# Designing a minibinder against Alistipes RuvA

RuvA is a bacterial protein that recognises Holliday junctions, the four-way DNA crossovers formed during recombination. The target here was an Alistipes RuvA sequence, possibly just part of the full protein. The site was a patch of helices bordered by loops and strands, mixing nonpolar and charged side chains.

Target sequence: MYEYISGPVAEVAPAYAVIDAGGVGYYLHISLETFSAIEHTETARLYVHYVVREDAQLLYGFATKTERELFRHLISVSGVGGNTARMILSTYSPRELQGIITSGNAVLLKNVKGLGLKTAQKIIVELSGKLMAPGADDG

Starting binder, 74 residues: QRRETRRRNRRLLREARREFRRQRRRFPGRRAEIERLLDPLDRRFPGGEDVDEEELMQYIVDQFIVLRYIIRNQ

The predicted pose of the binder on its target:
């Protein structure tokens, strides 16, 4: 269970980053938003969403906890997987996405490649109330 | 099941290529960079068969993210 991975940025590209932590290079799938945040940094801390499947282990990396929270909300919607969520977060910034969802703008959300109208509507219906809630404060 | 997977893979590749060509037309100043995404797609997955569908989808999404980077930063 990884909360974050922190260290030198060994490699960075629009779709992935490699963080060197303690001599281990961790390959993390990222969004364009996260790429923009770390593309010129020497070190980074990427918050992680970890997926384990029978034949694969995937690390998704995020520059902020807010972006990771949005990612987790997105993948909670039926028909939205990690790759679709990465595409959404690579098309719109977190603030833009929150506005699109809360305003119900399915047309703008459908601009995301790989996202059908039915799934875009589902995202709006399921998430508009959740994104309007107070911040995720456990305390 | 293999026949249906190959058919889906071919459809995914066809749709990705169509989209890259569309964006190439929309952004003629970035043509060379967009063509660098198209050329490996054709060579790496000729016909699209005999590849794991999830790996193909991940590759295509990675390429779309690079495409978004190209057209965002002109």
């Amino acid at each position: 269970m990884y909360e974050y991975i922190s260290g030198p940025v060994a490699e960075v590209a629009p779709a992935y980053a490699v963080i060197d932590a303690g001599g281990v290079g961790y390959y993390l799938h990222i969004s364009l938003e996260t790429f923009s945040a770390i593309e010129h940094t020497e070190t980074a801390r990427l918050y992680v969403h970890y997926v384990v499947r029978e034949d694969a282990q995937l690390l998704y990396g995020f520059a902020t906890k807010t972006e990771r929270e949005l990612f987790r909300h997105l993948i909670s919607v039926s028909g939205v997987g990690g790759n679709t969520a990465r595409m959404i977060l690579s098309t719109y910034s977190p603030r833009e996405l929150q506005g699109i969802i809360t305003s119900g703008n399915a047309v703008l959300l459908k601009n995301v490649k790989g996202l059908g109208l039915k799934t875009a509507q589902k995202i709006i219906v399921e998430l508009s109330g959740k994104l309007m809630a107070p911040g995720a404060d456990d305390g | 099941q293999r026949r249906e997977t190959r058919r889906r893979n071919r459809r995914l590749l066809r749709e990705a290529r169509r989209e890259f060509r569309r964006q190439r037309r929309r952004f003629p100043g970035r043509r060379a960079e967009i063509e660098r995404l198209l050329d490996p797609l054709d060579r790496r997955f000729p016909g699209g068969e005999d590849v794991d569908e999830e790996e193909l989808m991940q590759y295509i999404v990675d390429q779309f993210i690079v495409l978004r980077y190209i057209i965002r930063n002109q």

Every structure and binding effect described here was computed, and none was measured. A script chose the edits, and each trial applied them to the incumbent, the best binder so far.

The starting binder met the site mainly through its third helix, which ran from the target's H29 and N83, past A15, R86 and M87, to P14, L32 and F35. From the first helix, the binder's E19 reached the target's K113.

## The middle of the third helix

Trial 1 made the edit I65A, and the variant was expected to be a far weaker binder. The binder's I65 had nestled among the target's P14, A15, R86 and S90. With alanine there, the complex could no longer be modelled with confidence. Alanine keeps only a methyl group, so the likely cause was a loss of nonpolar packing at the centre of the interface.

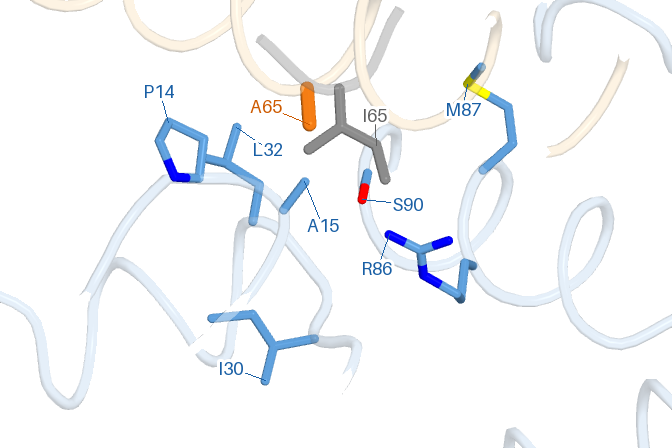
I65A among the target's P14, A15, R86 and S90, with the old side chain in gray, the new one in orange and target residues in blue. Dashes in these pictures mark polar contacts in a single prediction; the description keeps to bonds found in a majority of the models.

Trial 2 combined E54R, Q58D, I65Y and R68Y. The modelled interaction got much weaker, again with no reliable placement of the binder. Originally, E54 had grazed the target's R53 and N83, Q58 had hydrogen-bonded to its H29, and R68 had lain against its M87 and T91. A tyrosine ring may have been too bulky for the space isoleucine filled, though any of the other edits could have contributed.

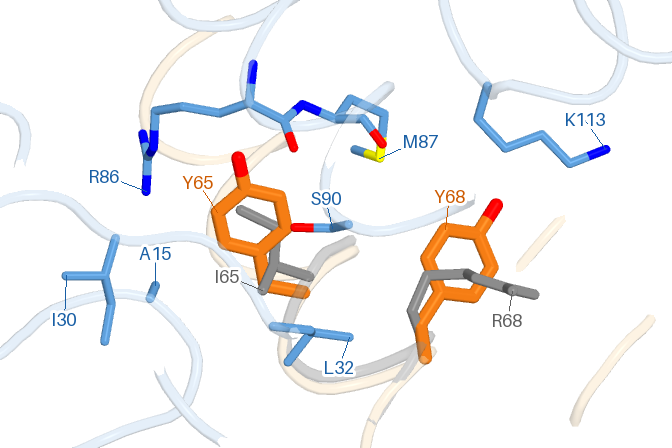
I65Y and R68Y near the target's A15, L32, R86, M87 and S90.

With E19Q, V61I, D62E and I65V, trial 3 was expected to be a much weaker binder. These chemically modest swaps left the binding arrangement uncertain. They affected the binder's salt bridges from E19 to the target's K113 and from D62 to its R86, along with V61's packing on N83. Valine is just one carbon short of isoleucine, which might suggest a tight fit at position 65, but that edit was not tested alone.

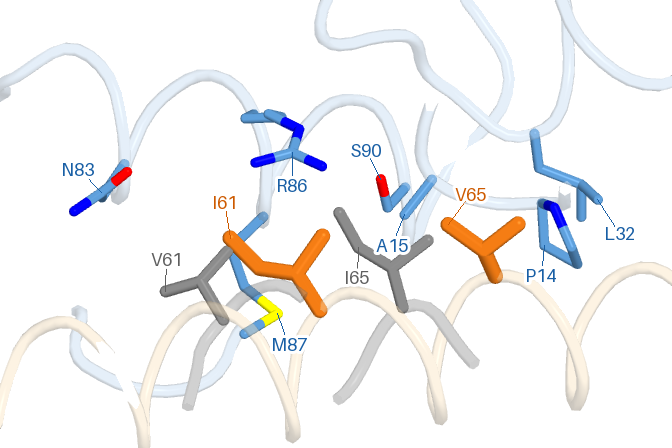
I65V and V61I with the target's P14, A15, N83, R86 and S90.

## The side facing H29 and N83

Trial 4, Q58E, left the modelled interaction about the same. Glutamate kept the glutamine's hydrogen bond and packing with the target's H29, while giving up the packing on N83. The two side chains have similar reach and both accept hydrogen bonds, which may explain the tolerance. The incumbent kept Q58.

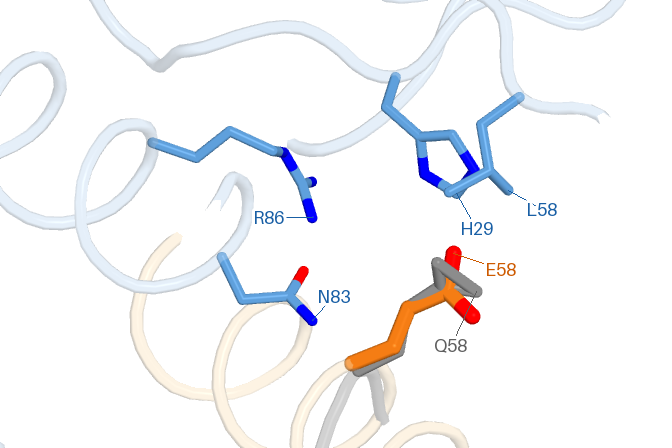
Q58E beside the target's H29, N83 and R86.

The modelled interaction got weaker with M57N, V61N and D62E in trial 5. The binder's position 57 lost its faint touch on the target's N83, but N61 still rested on that residue, and E62 preserved the contacts with A15 and R86. Further away, the binder's E19 lost its salt bridge and packing with the target's K113. Asparagine is a poor helix former, so adding two may have disturbed the helix and shifted the binder. These edits were dropped.

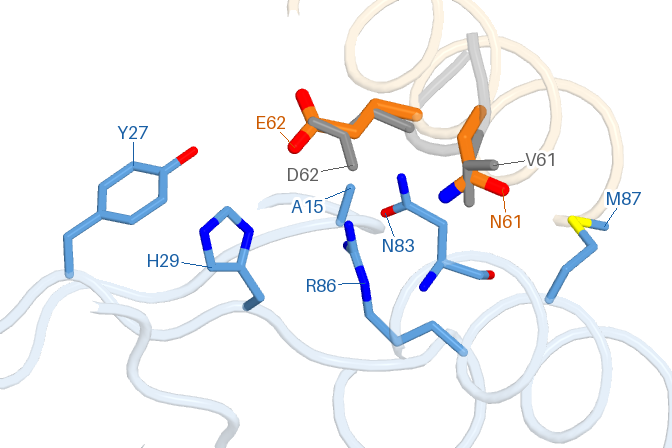
D62E and V61N facing the target's A15, H29, N83 and R86.

## The rim at S90 and T91

Trial 6 introduced R68L and was expected to be a stronger binder. Arginine had packed against the target's M87 and T91 and hydrogen-bonded to the T91 backbone. Leucine settled against M87 and S90, while the binder's R72, a helical turn along, picked up hydrogen bonds to the backbone of S90 and T91.

This looked like a better division of labour, with a nonpolar side chain covering the methionine and another arginine serving the backbone. R68L became part of the incumbent.

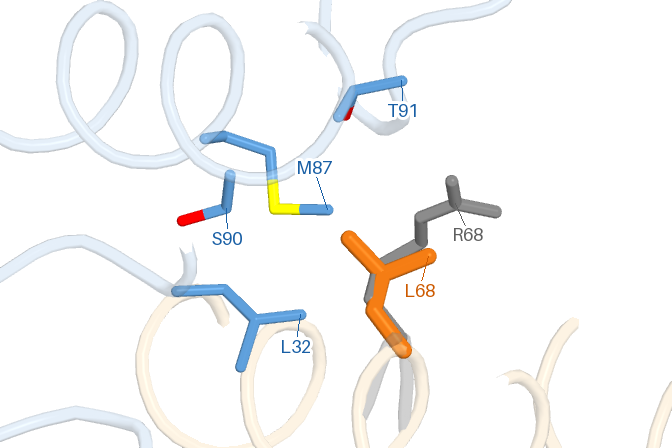
R68L next to the target's L32, M87, S90 and T91.

## Along the third helix and across to K113

E54Y, Q58R and D62E made the modelled interaction weaker in trial 7. The binder's Y54, replacing a residue that had only brushed the target's N83, packed against the target's R53 and L58 and hydrogen-bonded to its Y60. The binder's R58 still lay against H29 and N83 but lacked glutamine's hydrogen bond to H29, which now bonded to E62. Meanwhile, the binder's I65 lost touch with the target's L32. Gains at the edge apparently did not offset changes nearer the centre, and the incumbent stayed.

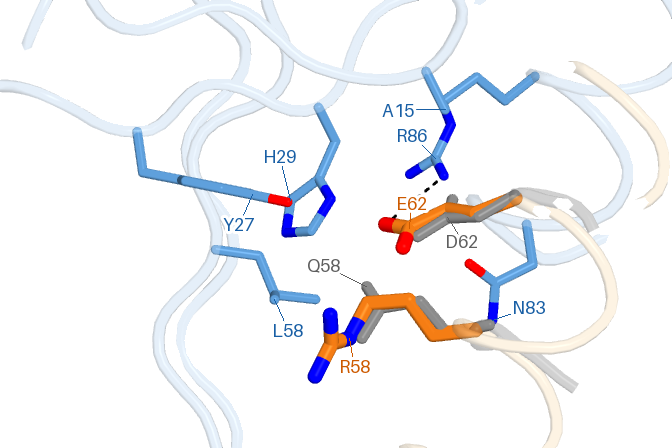
Q58R and D62E near the target's A15, H29, N83 and R86.

Trial 8 brought together E19L, Q58S, F64Y and Y69G, and was expected to be a weaker binder. L19 touched the target's K113 but could not form a salt bridge, and the short S58 hardly reached H29 or N83. Y64 kept phenylalanine's contacts with M87 and K113. Glycine at 69 removed a ring that had covered the target's P14, L32 and F35, leaving only a slight touch on L32.

The binder's L68 also left M87, and its R72 traded the backbone hydrogen bonds for one to the target's S36. With so much lost together, no single edit could be blamed, and none was kept.

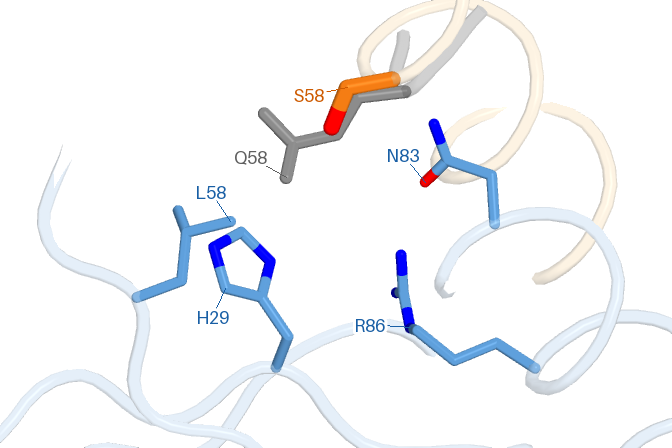
Q58S with the target's H29, L58, N83 and R86.

In trial 9, the lone edit E19P made the modelled interaction weaker. Glutamate had offered the target's K113 both packing and an opposite charge, whereas proline made no lasting contact. That suggested the salt bridge was useful, although proline could also have bent the binder's first helix. E19 remained.

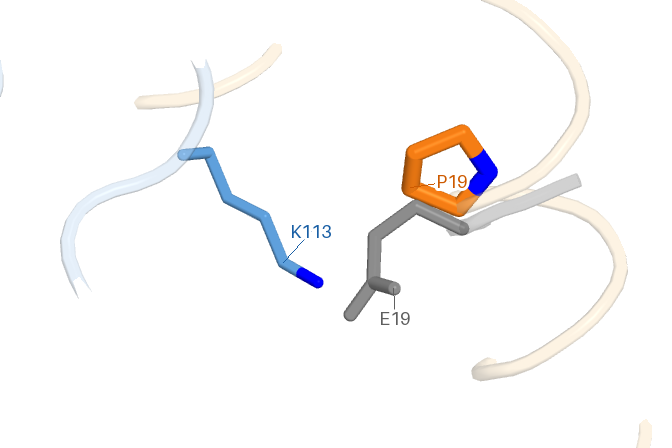
E19P opposite the target's K113.

## The face on N83 and M87

Trial 10 carried M57I, V61T, Q63A and F64L, and the modelled interaction got stronger. I57 packed on the target's N83, which methionine had only skimmed. T61 stayed on N83 but gave up valine's contact with M87, and L64 stayed on M87 but gave up phenylalanine's contact with K113. Position 63 had no persistent target contact before or after.

Compact side chains may have let this face sit more comfortably, and alanine may have steadied the helix, but the contributions could not be separated. All four edits entered the incumbent.

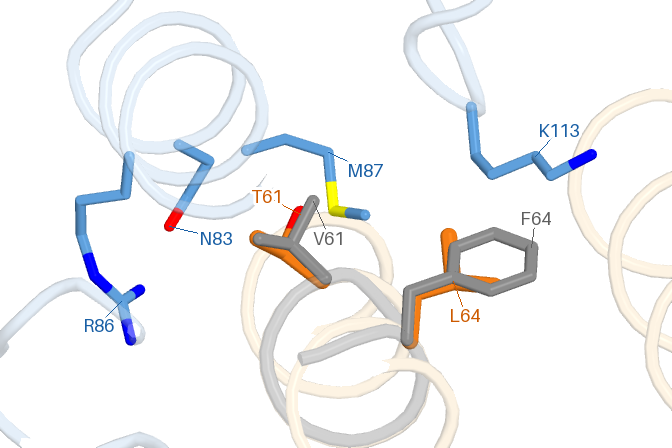
V61T and F64L against the target's N83, R86, M87 and K113.

## Around P14, A15 and L32

R22Y, D62E and I65D went into trial 11, which was expected to be a far weaker binder. No dependable model of the complex emerged. R22Y removed a positive charge near the target's K113, and D62E lengthened the partner of R86. I65D put a carboxylate where isoleucine had packed against the target's P14, A15, L32 and R86. Burying a charge in that largely nonpolar spot seemed the likeliest problem, consistent with the earlier replacements of I65.

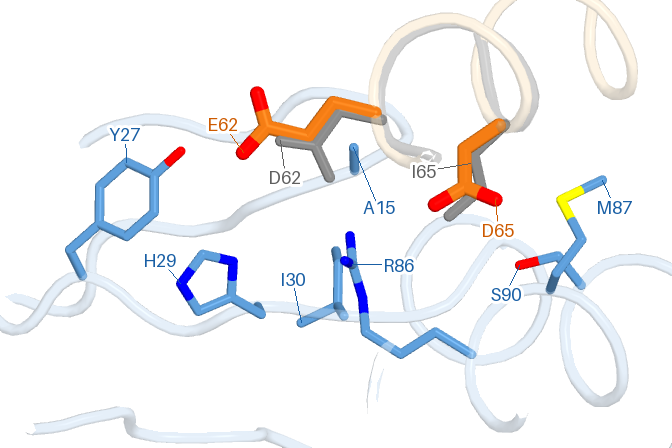
I65D and D62E, with the variant laid onto the earlier design's pose, near the target's A15, H29, R86 and S90.

The modelled interaction got weaker in trial 12, with E19V, L64A and V66L. Each position kept its target neighbour: K113 for V19, M87 for A64 and P14 for L66. However, valine could not pair with lysine's charge, and alanine offered methionine less surface than leucine had. Either might account for the decline, and the variant was set aside.

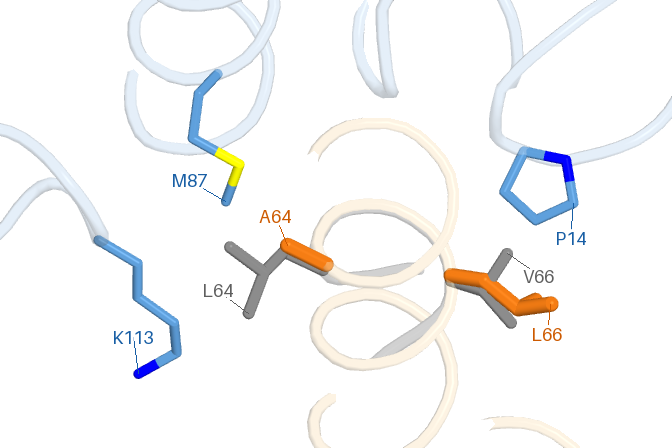
L64A and V66L with the target's P14, M87 and K113.

After V66T in trial 13, the modelled interaction was essentially unchanged. Threonine has nearly the shape of valine and leaned on the target's P14 just as valine had. The binder's I65 gained packing on the target's S90, and its Y69 gained a hydrogen bond to the target's E39, with no clear net benefit. Position 66 seemed able to accept a hydroxyl group, but the incumbent retained valine.

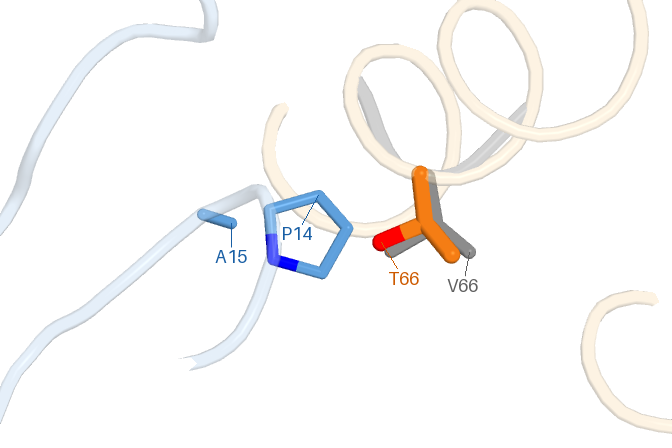
V66T beside the target's P14 and A15.

Trial 14, with E19N, T61I, L64I and L68V, was expected to be a weaker binder. N19 lost hold of the target's K113. V68 reached only L32, whereas leucine by this point had spanned L32, M87, S90 and T91. The binder's I65 also shifted from R86 to M87.

There were gains too: I61 added the target's M87, I64 added K113, the binder's L37 touched P14, and its E54 formed a salt bridge with R53. These were not enough to displace the incumbent, perhaps because the losses at 19 and 68 mattered more.

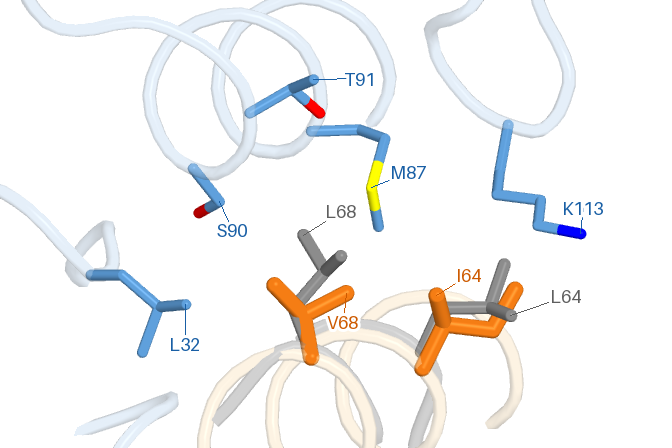
L68V and L64I near the target's L32, M87, S90, T91 and K113.

For trial 15 the edits were E54R, D62E and Y69Q, and the modelled interaction got far weaker. Where E54 had been on the fringe, R54 formed a salt bridge with the target's D55 but also pressed against the like-charged R53. E62 kept its links to A15 and R86 and added a hydrogen bond to H29. The binder's Q58 lost its packing on H29, and its T61 gained packing on M87.

Q69 still touched the target's P14, L32 and F35, but a polar amide probably suited that nonpolar patch less well than an aromatic ring. This and the charge repulsion were both plausible causes. The incumbent stood.

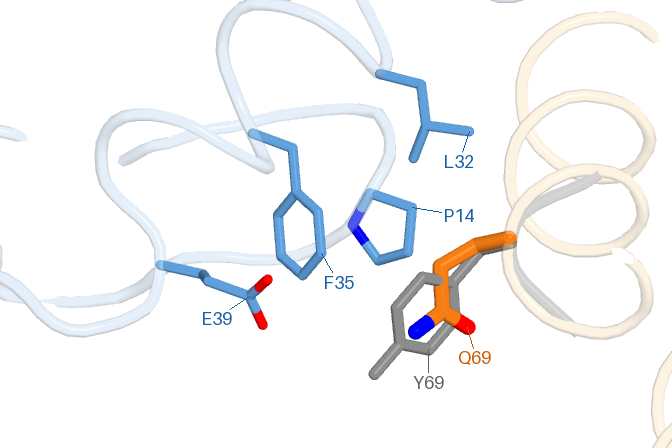
Y69Q among the target's P14, L32, F35 and E39.

## Away from the contact surface

Q1P, in trial 16, made no appreciable difference to the modelled interaction. Neither glutamine nor proline at the binder's N-terminus held a contact with the target, and the edit was not kept.

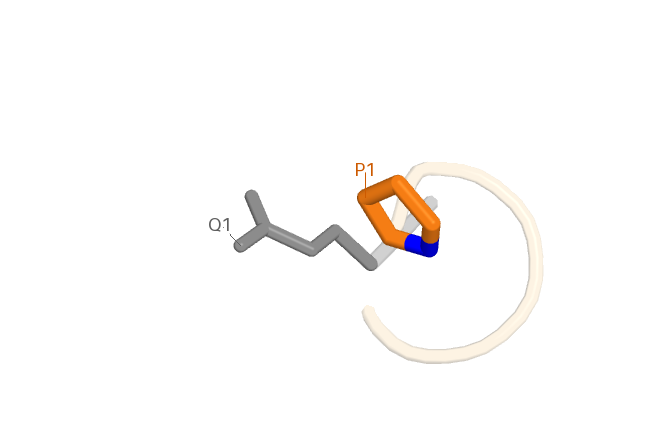
Q1P, with no target residue close enough to be drawn.

Trial 17 changed the binder by F27Y, P40G and V51S, and the result was expected to be a stronger binder. Positions 27 and 51 lay in loops and position 40 in the second helix, and none made a stable target contact before or after. The binder's E54 gained a salt bridge with the target's R53, but that had also appeared in trial 14, so the contacts did not fully explain the gain. An indirect effect on the binder's fold was possible. All three edits were kept.

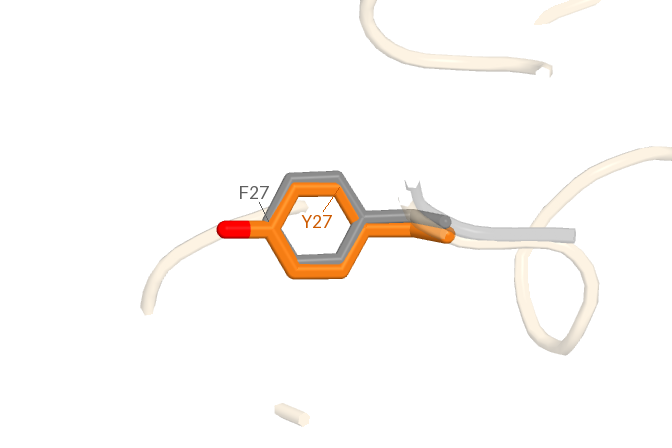
F27Y in the binder, with no target residue near enough to show.

## The complete interface

The design from trial 17 was the best overall, carrying F27Y, P40G, V51S, M57I, V61T, Q63A, F64L and R68L. It was expected to be a much stronger binder than the starting design, and its interface was predicted with confidence.

Final binder: QRRETRRRNRRLLREARREFRRQRRRYPGRRAEIERLLDGLDRRFPGGEDSDEEELIQYITDALIVLLYIIRNQ

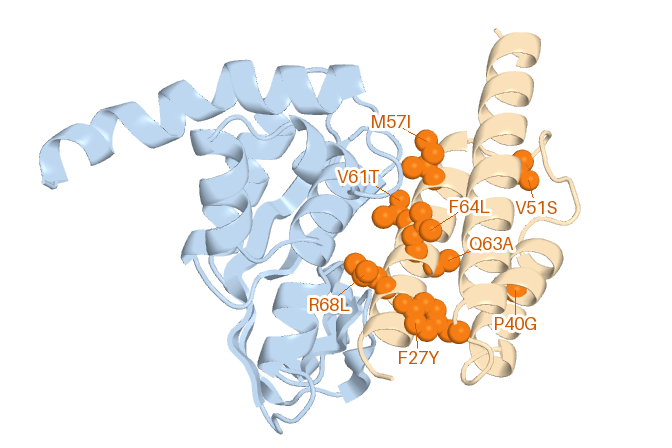
The whole final complex, with the target in pale blue, the binder in pale orange and side chains that differ from the start as orange spheres.

## What this RuvA site wants from a binder

The predictions favored a helix with a nonpolar centre. The binder's I65, set among the target's P14, A15, L32 and R86, looked the most demanding position, since every variant that replaced it lost a reliable binding arrangement. Leucine at 68 was the only improvement traced to a single edit, and it left R72 to bond with the target's S90 and T91 backbone. The favored design also kept an aromatic Y69 over P14, L32 and F35, and placed I57 and T61 on N83 and L64 on M87, though these were only tested in combinations.

Around that centre, the predictions favored acidic partners for the target's basic residues: E19 for K113, D62 for R86 and E54 for R53. Position 58 accepted glutamine or glutamate beside H29, and position 66 accepted valine or threonine on P14.

The modelled results argued against shrinking, enlarging or charging I65, removing the acid at 19, shortening L68, losing the ring at 69, or putting arginine at 54, although most of that evidence came from grouped edits. D62E appeared only in variants predicted to be weaker, but it was never tried alone, so its own effect remained unknown.